Client: The target is small nuclear ribonucleoprotein E: MSGKKQQKVVIPPINLIFQYLQKQCKVYIWLYEQIDFRIEGKIRGFDEFMNVVVDEAYEISSKDGTRSEIGRILLKGDNITLISSLES

The starting minibinder, 92 residues long, is: PSLKEEYLRRAKEIKKKAIEIAEKLKDPEIVKFLSEAFDFAIEKAESPEDARLLAGTVKLLIKSNVKDEEIKRKLLELLEIFRKEVEEALSQ

Structure prediction before any mutation:
């Protein structure tokens, strides 16, 4: 069976995402079909289409954890597969 | 008062009206949550772009937490006016 592997979208309840924003928690954000890196940063805001603005953002390499600063970015909601808090 | 201060005052009045309407839900936890969301938008927006972004965030929170369709409709109407006032304040 040939077919595109479908990545399951797991997004926390909207109220939890707002709490992350309110507390300025660091989060990891994973993107659709992008396994080479994840985004780390602080959620600045999001809209009804789940477009998410991330402040203090870094690309974190999945290979070796290398951090590359990217600043304030907009992530389109249809590209986001997972948002998780960093453990503390 | 400056134009920025006047626009922010109007935004705060709209927030108060929205919270009075939200209290009809008889759910203090949701009312507190929405109040914090409106306050966050007033207090933490730093640009007109932020105002639009945070108003969008509040819009989604209303749509997700408010099941009463009439209260939801009224809150969304007030939110749009709120967004305009905050956006204008930050455009000064």
């Amino acid at each position: 069976m040939s077919g595109k592997k479908q990545q399951k979208v797991v997004i926390p309840p909207i109220n939890l995402i707002f709490q992350y924003l309110q507390k300025q928690c660091k989060v990891y954000i994973w993107l659709y079909e992008q396994i080479d890196f994840r985004i780390e940063g602080k959620i600045r805001g999001f809209d009804e289409f789940m477009n998410v603005v991330v402040d203090e953002a870094y690309e974190i390499s999945s290979k070796d954890g290398t951090r590359s600063e990217i600043g304030r970015i907009l992530l389109k909601g249809d590209n986001i597969t997972l948002i998780s808090s960093l453990e503390s | 008062p400056s134009l920025k201060e006047e626009y922010l005052r109007r935004a705060k009045e709209i927030k108060k009206k929205a919270i009075e309407i939200a209290e009809k839900l008889k759910d203090p936890e949701i009312v507190k949550f929405l109040s914090e969301a409106f306050d966050f938008a007033i207090e933490k927006a730093e640009s007109p772009e932020d105002a639009r972004l945070l108003a969008g965030t509040v819009k989604l929170l209303i749509k997700s937490n408010v099941k009463d369709e009439e209260i939801k409709r009224k809150l969304l109407e007030l939110l749009e006016i709120f967004r305009k006032e905050v956006e204008e304040a930050l455009s000064q």

Where do they meet?

Consultant: Binder helix 2 lays F33, A37 and F40 against the target helix around F18. On binder helix 3, L53 and T57 meet the target strand around F46, while L60 and L61 touch target I14. Binder D50 forms salt bridges with target R44 and R72, as binder K59 does with target E48. All structures and effects here are computed predictions, with no binding measurements behind them. Each variant is compared with the parent, the best design so far.

Client: What does A37T+F40Y+K44R+L53F do?

Consultant: It ranks far lower and has no reliable pose. In the parent, A37 and F40 touch target F18, and L53 rests on target R44, G45 and V53. Larger side chains may crowd these spots, but no single mutation can be blamed.

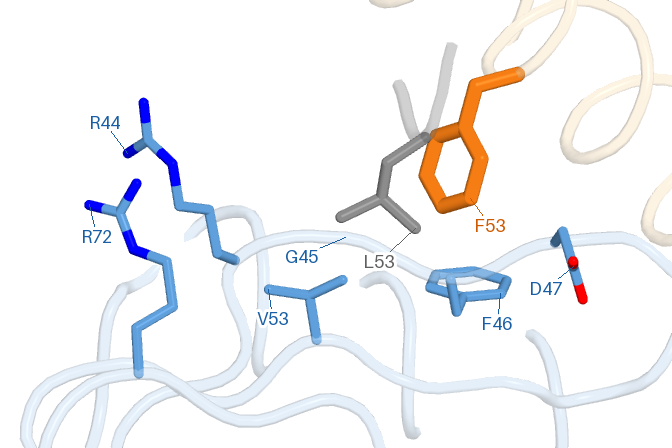
L53F beside target R44, G45 and V53, with the old side chain gray, the new one orange and target residues blue. Only one of the repeated predictions is pictured each time, with dashes for its possible hydrogen bonds; the text counts only contacts that most of the models share.

Client: And E36S+T57F+L60Y+N65Y?

Consultant: Predicted affinity decreases sharply. The parent's T57 hydrogen-bonds to the backbone of target F46, L60 lies against that residue, and N65 bonds to target N15. Three aromatic rings may overload helix 3, though their placement is uncertain.

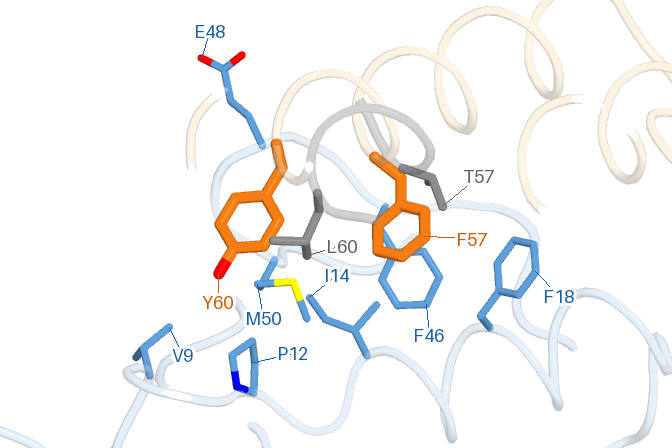
T57F and L60Y near target I14, F18, F46 and E48.

Client: What about A45I+N65Q?

Consultant: It is expected to hurt. Binder A45 sits in a loop without steady target contact, while the longer glutamine might misalign N65's hydrogen bond to target N15. No dependable pose shows which matters.

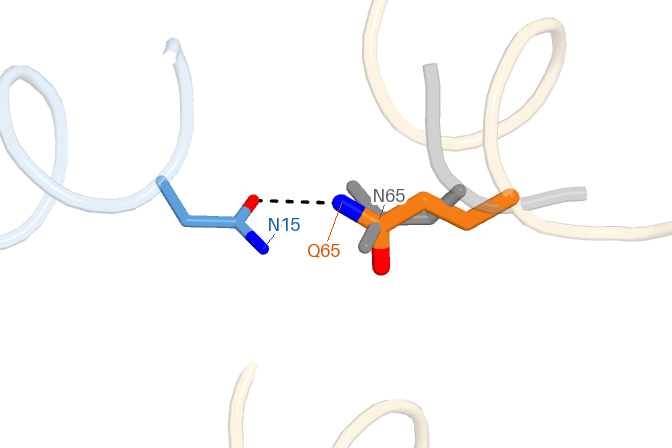
N65Q beside target N15.

Client: How does L61M+N65H fare?

Consultant: It is predicted to bind much more weakly. Both mutations alter helix 3 where it meets the target helix, L61 at target I14 and F18, and N65 at target N15. The replacements may fit poorly, but their contacts are unresolved.

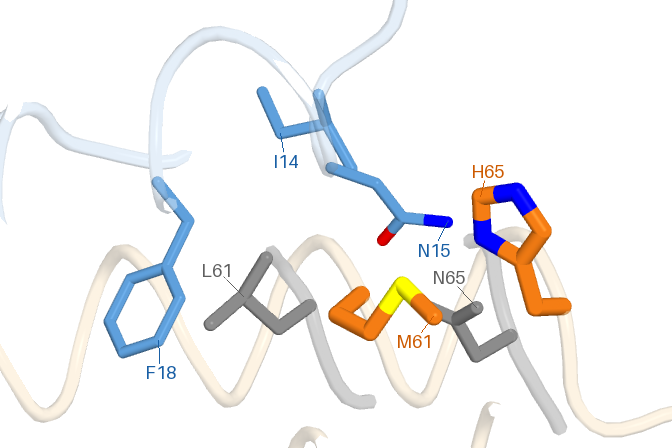
L61M and N65H with target I14, N15 and F18.

Client: T57L alone?

Consultant: That ranks lower, with no clear binding mode. Leucine lacks threonine's hydroxyl, so losing the side-chain hydrogen bond to the backbone of target F46 is a likely cost.

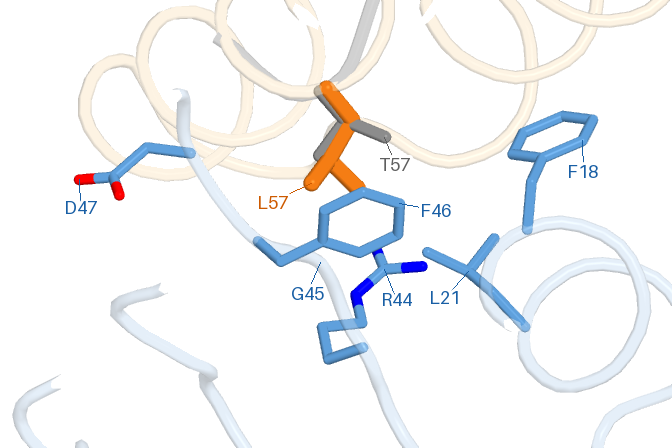
T57L, overlaid on the parent's pose, near target F18, G45 and F46.

Client: And F33N, in helix 2?

Consultant: Predicted affinity decreases. The parent's ring lies against target N15 and F18. Polar asparagine is probably a poorer partner for F18, although the variant cannot be placed reliably.

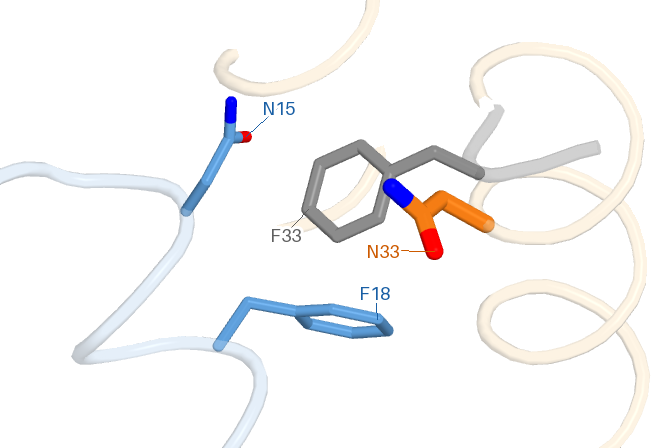
F33N beside target N15 and F18.

Client: What about F33L?

Consultant: It ranks higher and becomes the parent. Leucine keeps the contact with target F18 but drops N15, and binder E36 now rests against target Q22. A smaller, still hydrophobic side chain may let helix 2 settle better.

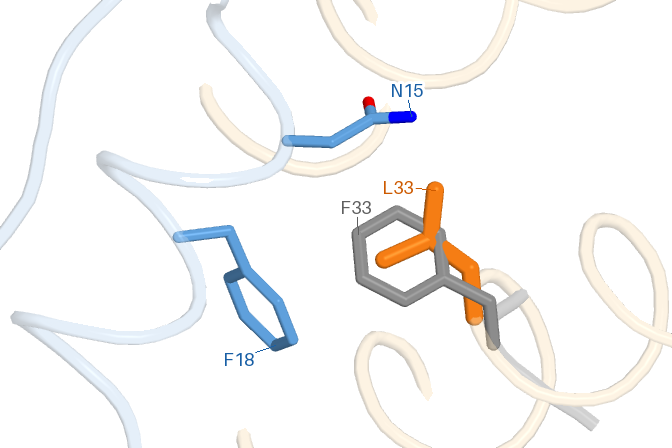
F33L beside target N15 and F18.

Client: What does F40T+L60H do?

Consultant: The rank is essentially unchanged, so the parent stays. T40 touches target F18 instead of L21 and Q22, and binder E36 loses its hold on Q22. H60 keeps leucine's contacts with target I14, F46 and E48 and adds D47. Gains and losses may cancel.

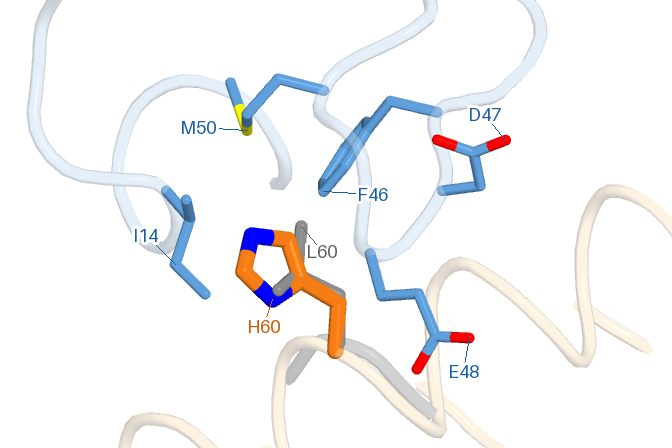
L60H among target I14, F46, D47 and E48.

Client: And L33A+A45I?

Consultant: This is expected to hurt badly, and no trustworthy pose emerges. Alanine may be too short to replace L33 against target F18. However, the loop residue A45, which only grazes target R44, changes too.

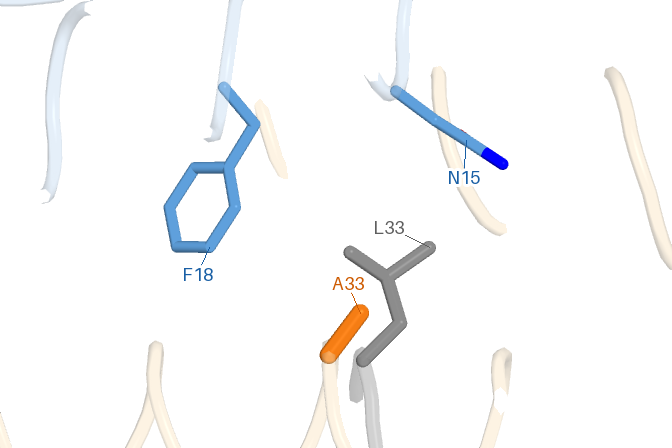
L33A, overlaid on the parent's pose, beside target N15 and F18.

Client: How about E36Y+K44F+K59G+S64T?

Consultant: It ranks far lower. The parent's E36 hydrogen-bonds to target Q22, K44 has a backbone hydrogen bond with target R44, and K59 pairs with target E48. Removing those charged side chains may cost polar contacts, and glycine may loosen helix 3. The new arrangement is uncertain.

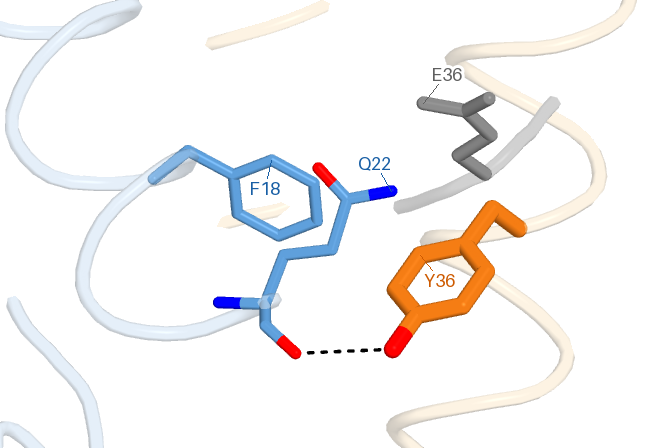
E36Y beside target F18 and Q22.

Client: What happens with L54F+L60A?

Consultant: Predicted affinity increases greatly, and both mutations join the parent. L54 only skims target L21 and R44, whereas F54 lies against R44, and aromatic rings often pair well with arginine. A60 gives up target I14 but touches F46, D47 and E48, perhaps letting helix 3 sit closer. Either mutation could drive the gain. It comes although binder E36 loses its packing with target Q22, K44 its bond with target R44, and D50 its bridge to target R72.

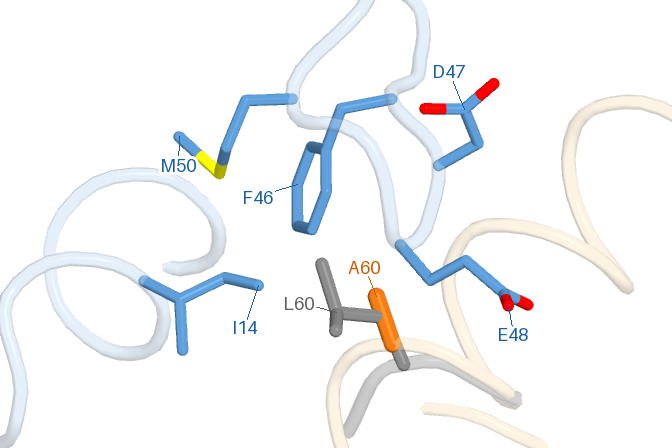
L60A among target I14, F46, D47 and E48.

Client: And E36D+F54M+L61F+K63R?

Consultant: That variant is predicted to bind far more weakly, with no settled pose. It shortens the side chain reaching target Q22, removes the ring on R44, adds bulk at I14 and F18, and reshapes the charge paired with E48. Any of these could contribute.

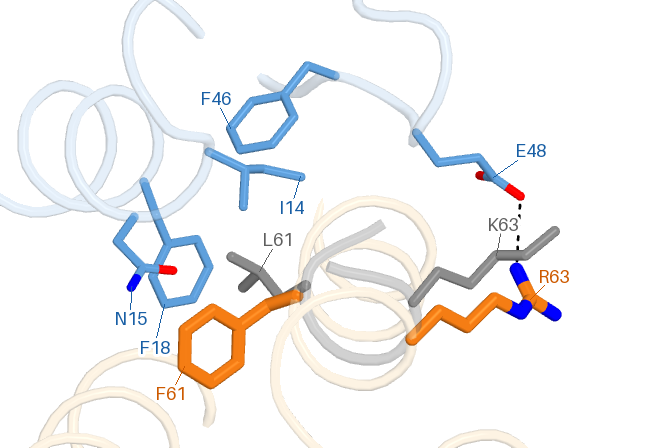
L61F and K63R near target I14, F18 and E48.

Client: What about L53A+F54K?

Consultant: It ranks much lower. A53 loses leucine's contacts with target R44, G45 and V53, K54 hardly reaches R44, and binder D50 loses its salt bridge. Binder F40 gains contact with target F18, evidently too little to compensate. This patch seems to need hydrophobic cover, and lysine may also repel the arginine.

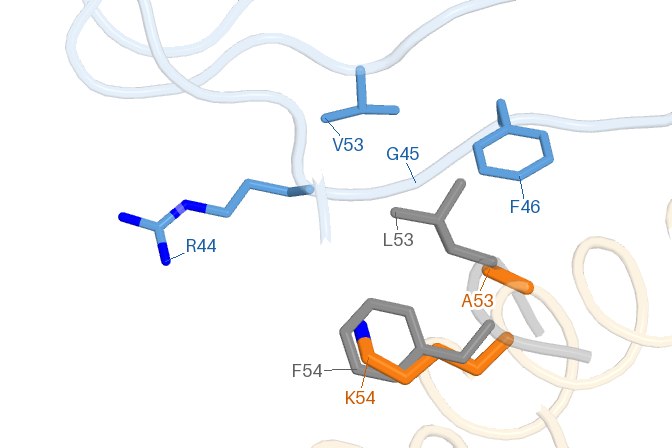
L53A and F54K beside target R44, G45 and V53.

Client: How does D50W+T57Y+L61Q+K63Y compare?

Consultant: Predicted affinity decreases steeply. The charges that pair with target R44 and E48 disappear, a large ring replaces the threonine at target F46, and a polar group replaces the leucine at F18. Without a credible pose, these remain possible causes.

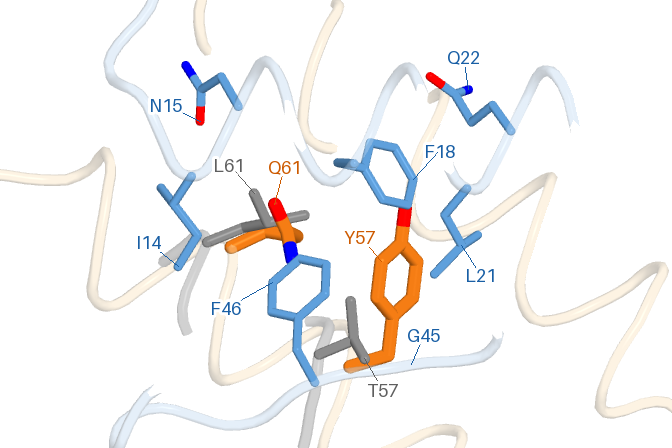
T57Y and L61Q, overlaid on the parent's pose, near target I14, F18 and F46.

Client: And L61W+K63N?

Consultant: It is expected to hurt considerably. Tryptophan may be too large for leucine's place against target I14 and F18, and neutral asparagine cannot keep K63's salt bridge to target E48. Where either would sit is unclear.

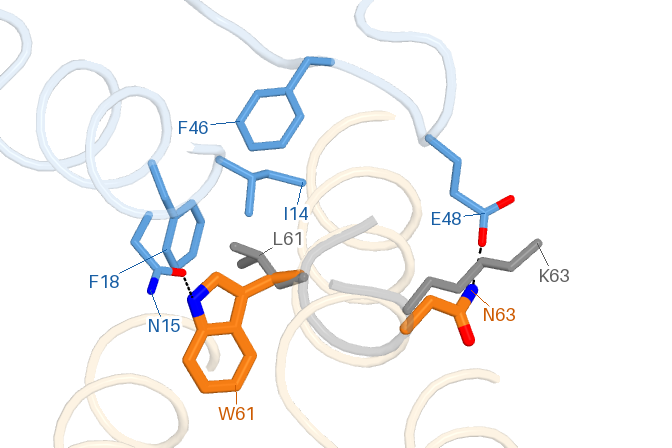
L61W and K63N near target I14, F18 and E48.

Client: L33E by itself?

Consultant: It ranks far lower. Yet E33 still touches target F18 and adds a hydrogen bond to N15, while binder S64 gains contact with target I14. The contacts alone don't explain the drop; partly burying a charge beside F18 might.

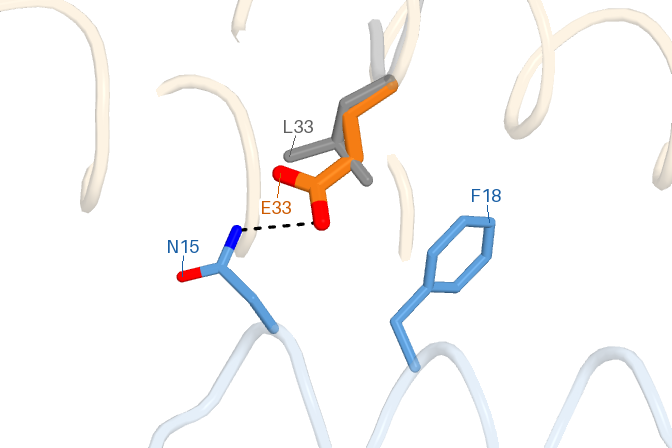
L33E beside target N15 and F18.

Client: What does L33V+F40Y+D50E+K59T do?

Consultant: It is predicted to bind more tightly and becomes the parent. Y40 stays against target L21 and adds a hydrogen bond to the backbone of R44. The longer E50 reaches both target R44 and R72, and binder K44 regains its backbone bond with R44. V33 only brushes target F18, while position 59 remains marginal at target E48. The added polar bonds plausibly help, but no mutation is isolated.

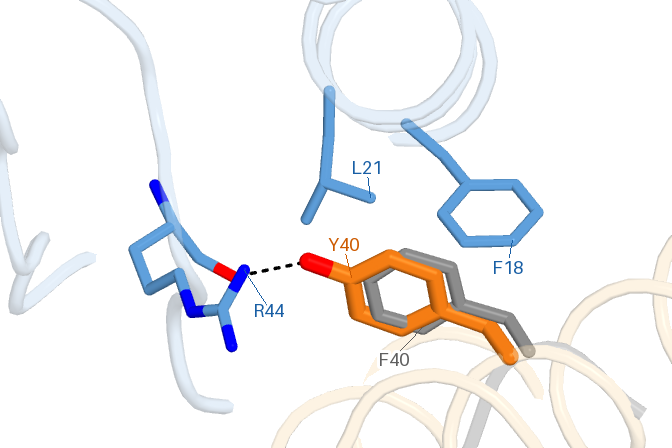
F40Y beside target F18, L21 and R44.

Client: Which design ranks highest overall?

Consultant: That one, far above the start. It carries F33V+F40Y+D50E+L54F+K59T+L60A, and its interface is predicted with confidence: PSLKEEYLRRAKEIKKKAIEIAEKLKDPEIVKVLSEAFDYAIEKAESPEEARLFAGTVTALIKSNVKDEEIKRKLLELLEIFRKEVEEALSQ

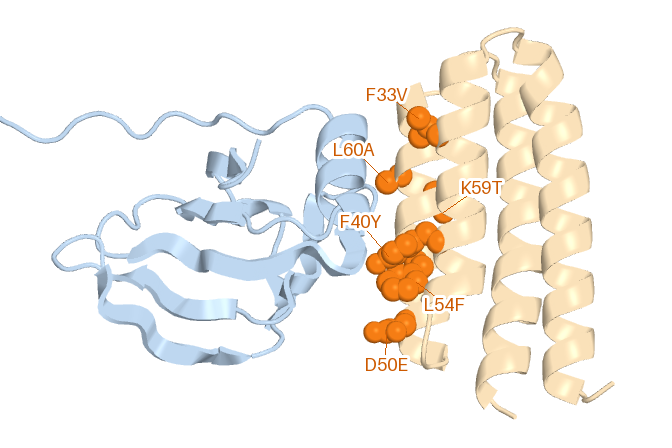
The final complex, with the target pale blue, the binder pale orange and side chains that differ from the start as orange spheres.

Client: So what does this target want from a binder?

Consultant: The predictions favor a helix 3 that covers the target strand: leucine at binder position 53 on target G45 and V53, an aromatic at 54 on R44, and threonine at 57 bonding to the backbone of F46. Alanine suffices at 60, while binder A37 and L61 cover target F18.

Around these, they favor polar partners: binder E36 for target Q22, Y40 for the R44 backbone, E50 for R44 and R72, K63 for E48, and N65 for N15. Most of this rests on combined mutations, so individual preferences are tentative.

Single mutations speak more clearly. At binder position 33, leucine outranks phenylalanine, and asparagine and glutamate are expected to hurt, as is leucine at 57. Beyond that, the predictions argue against large rings at 57 or 61, and against stripping the hydrophobic cover from 53 and 54.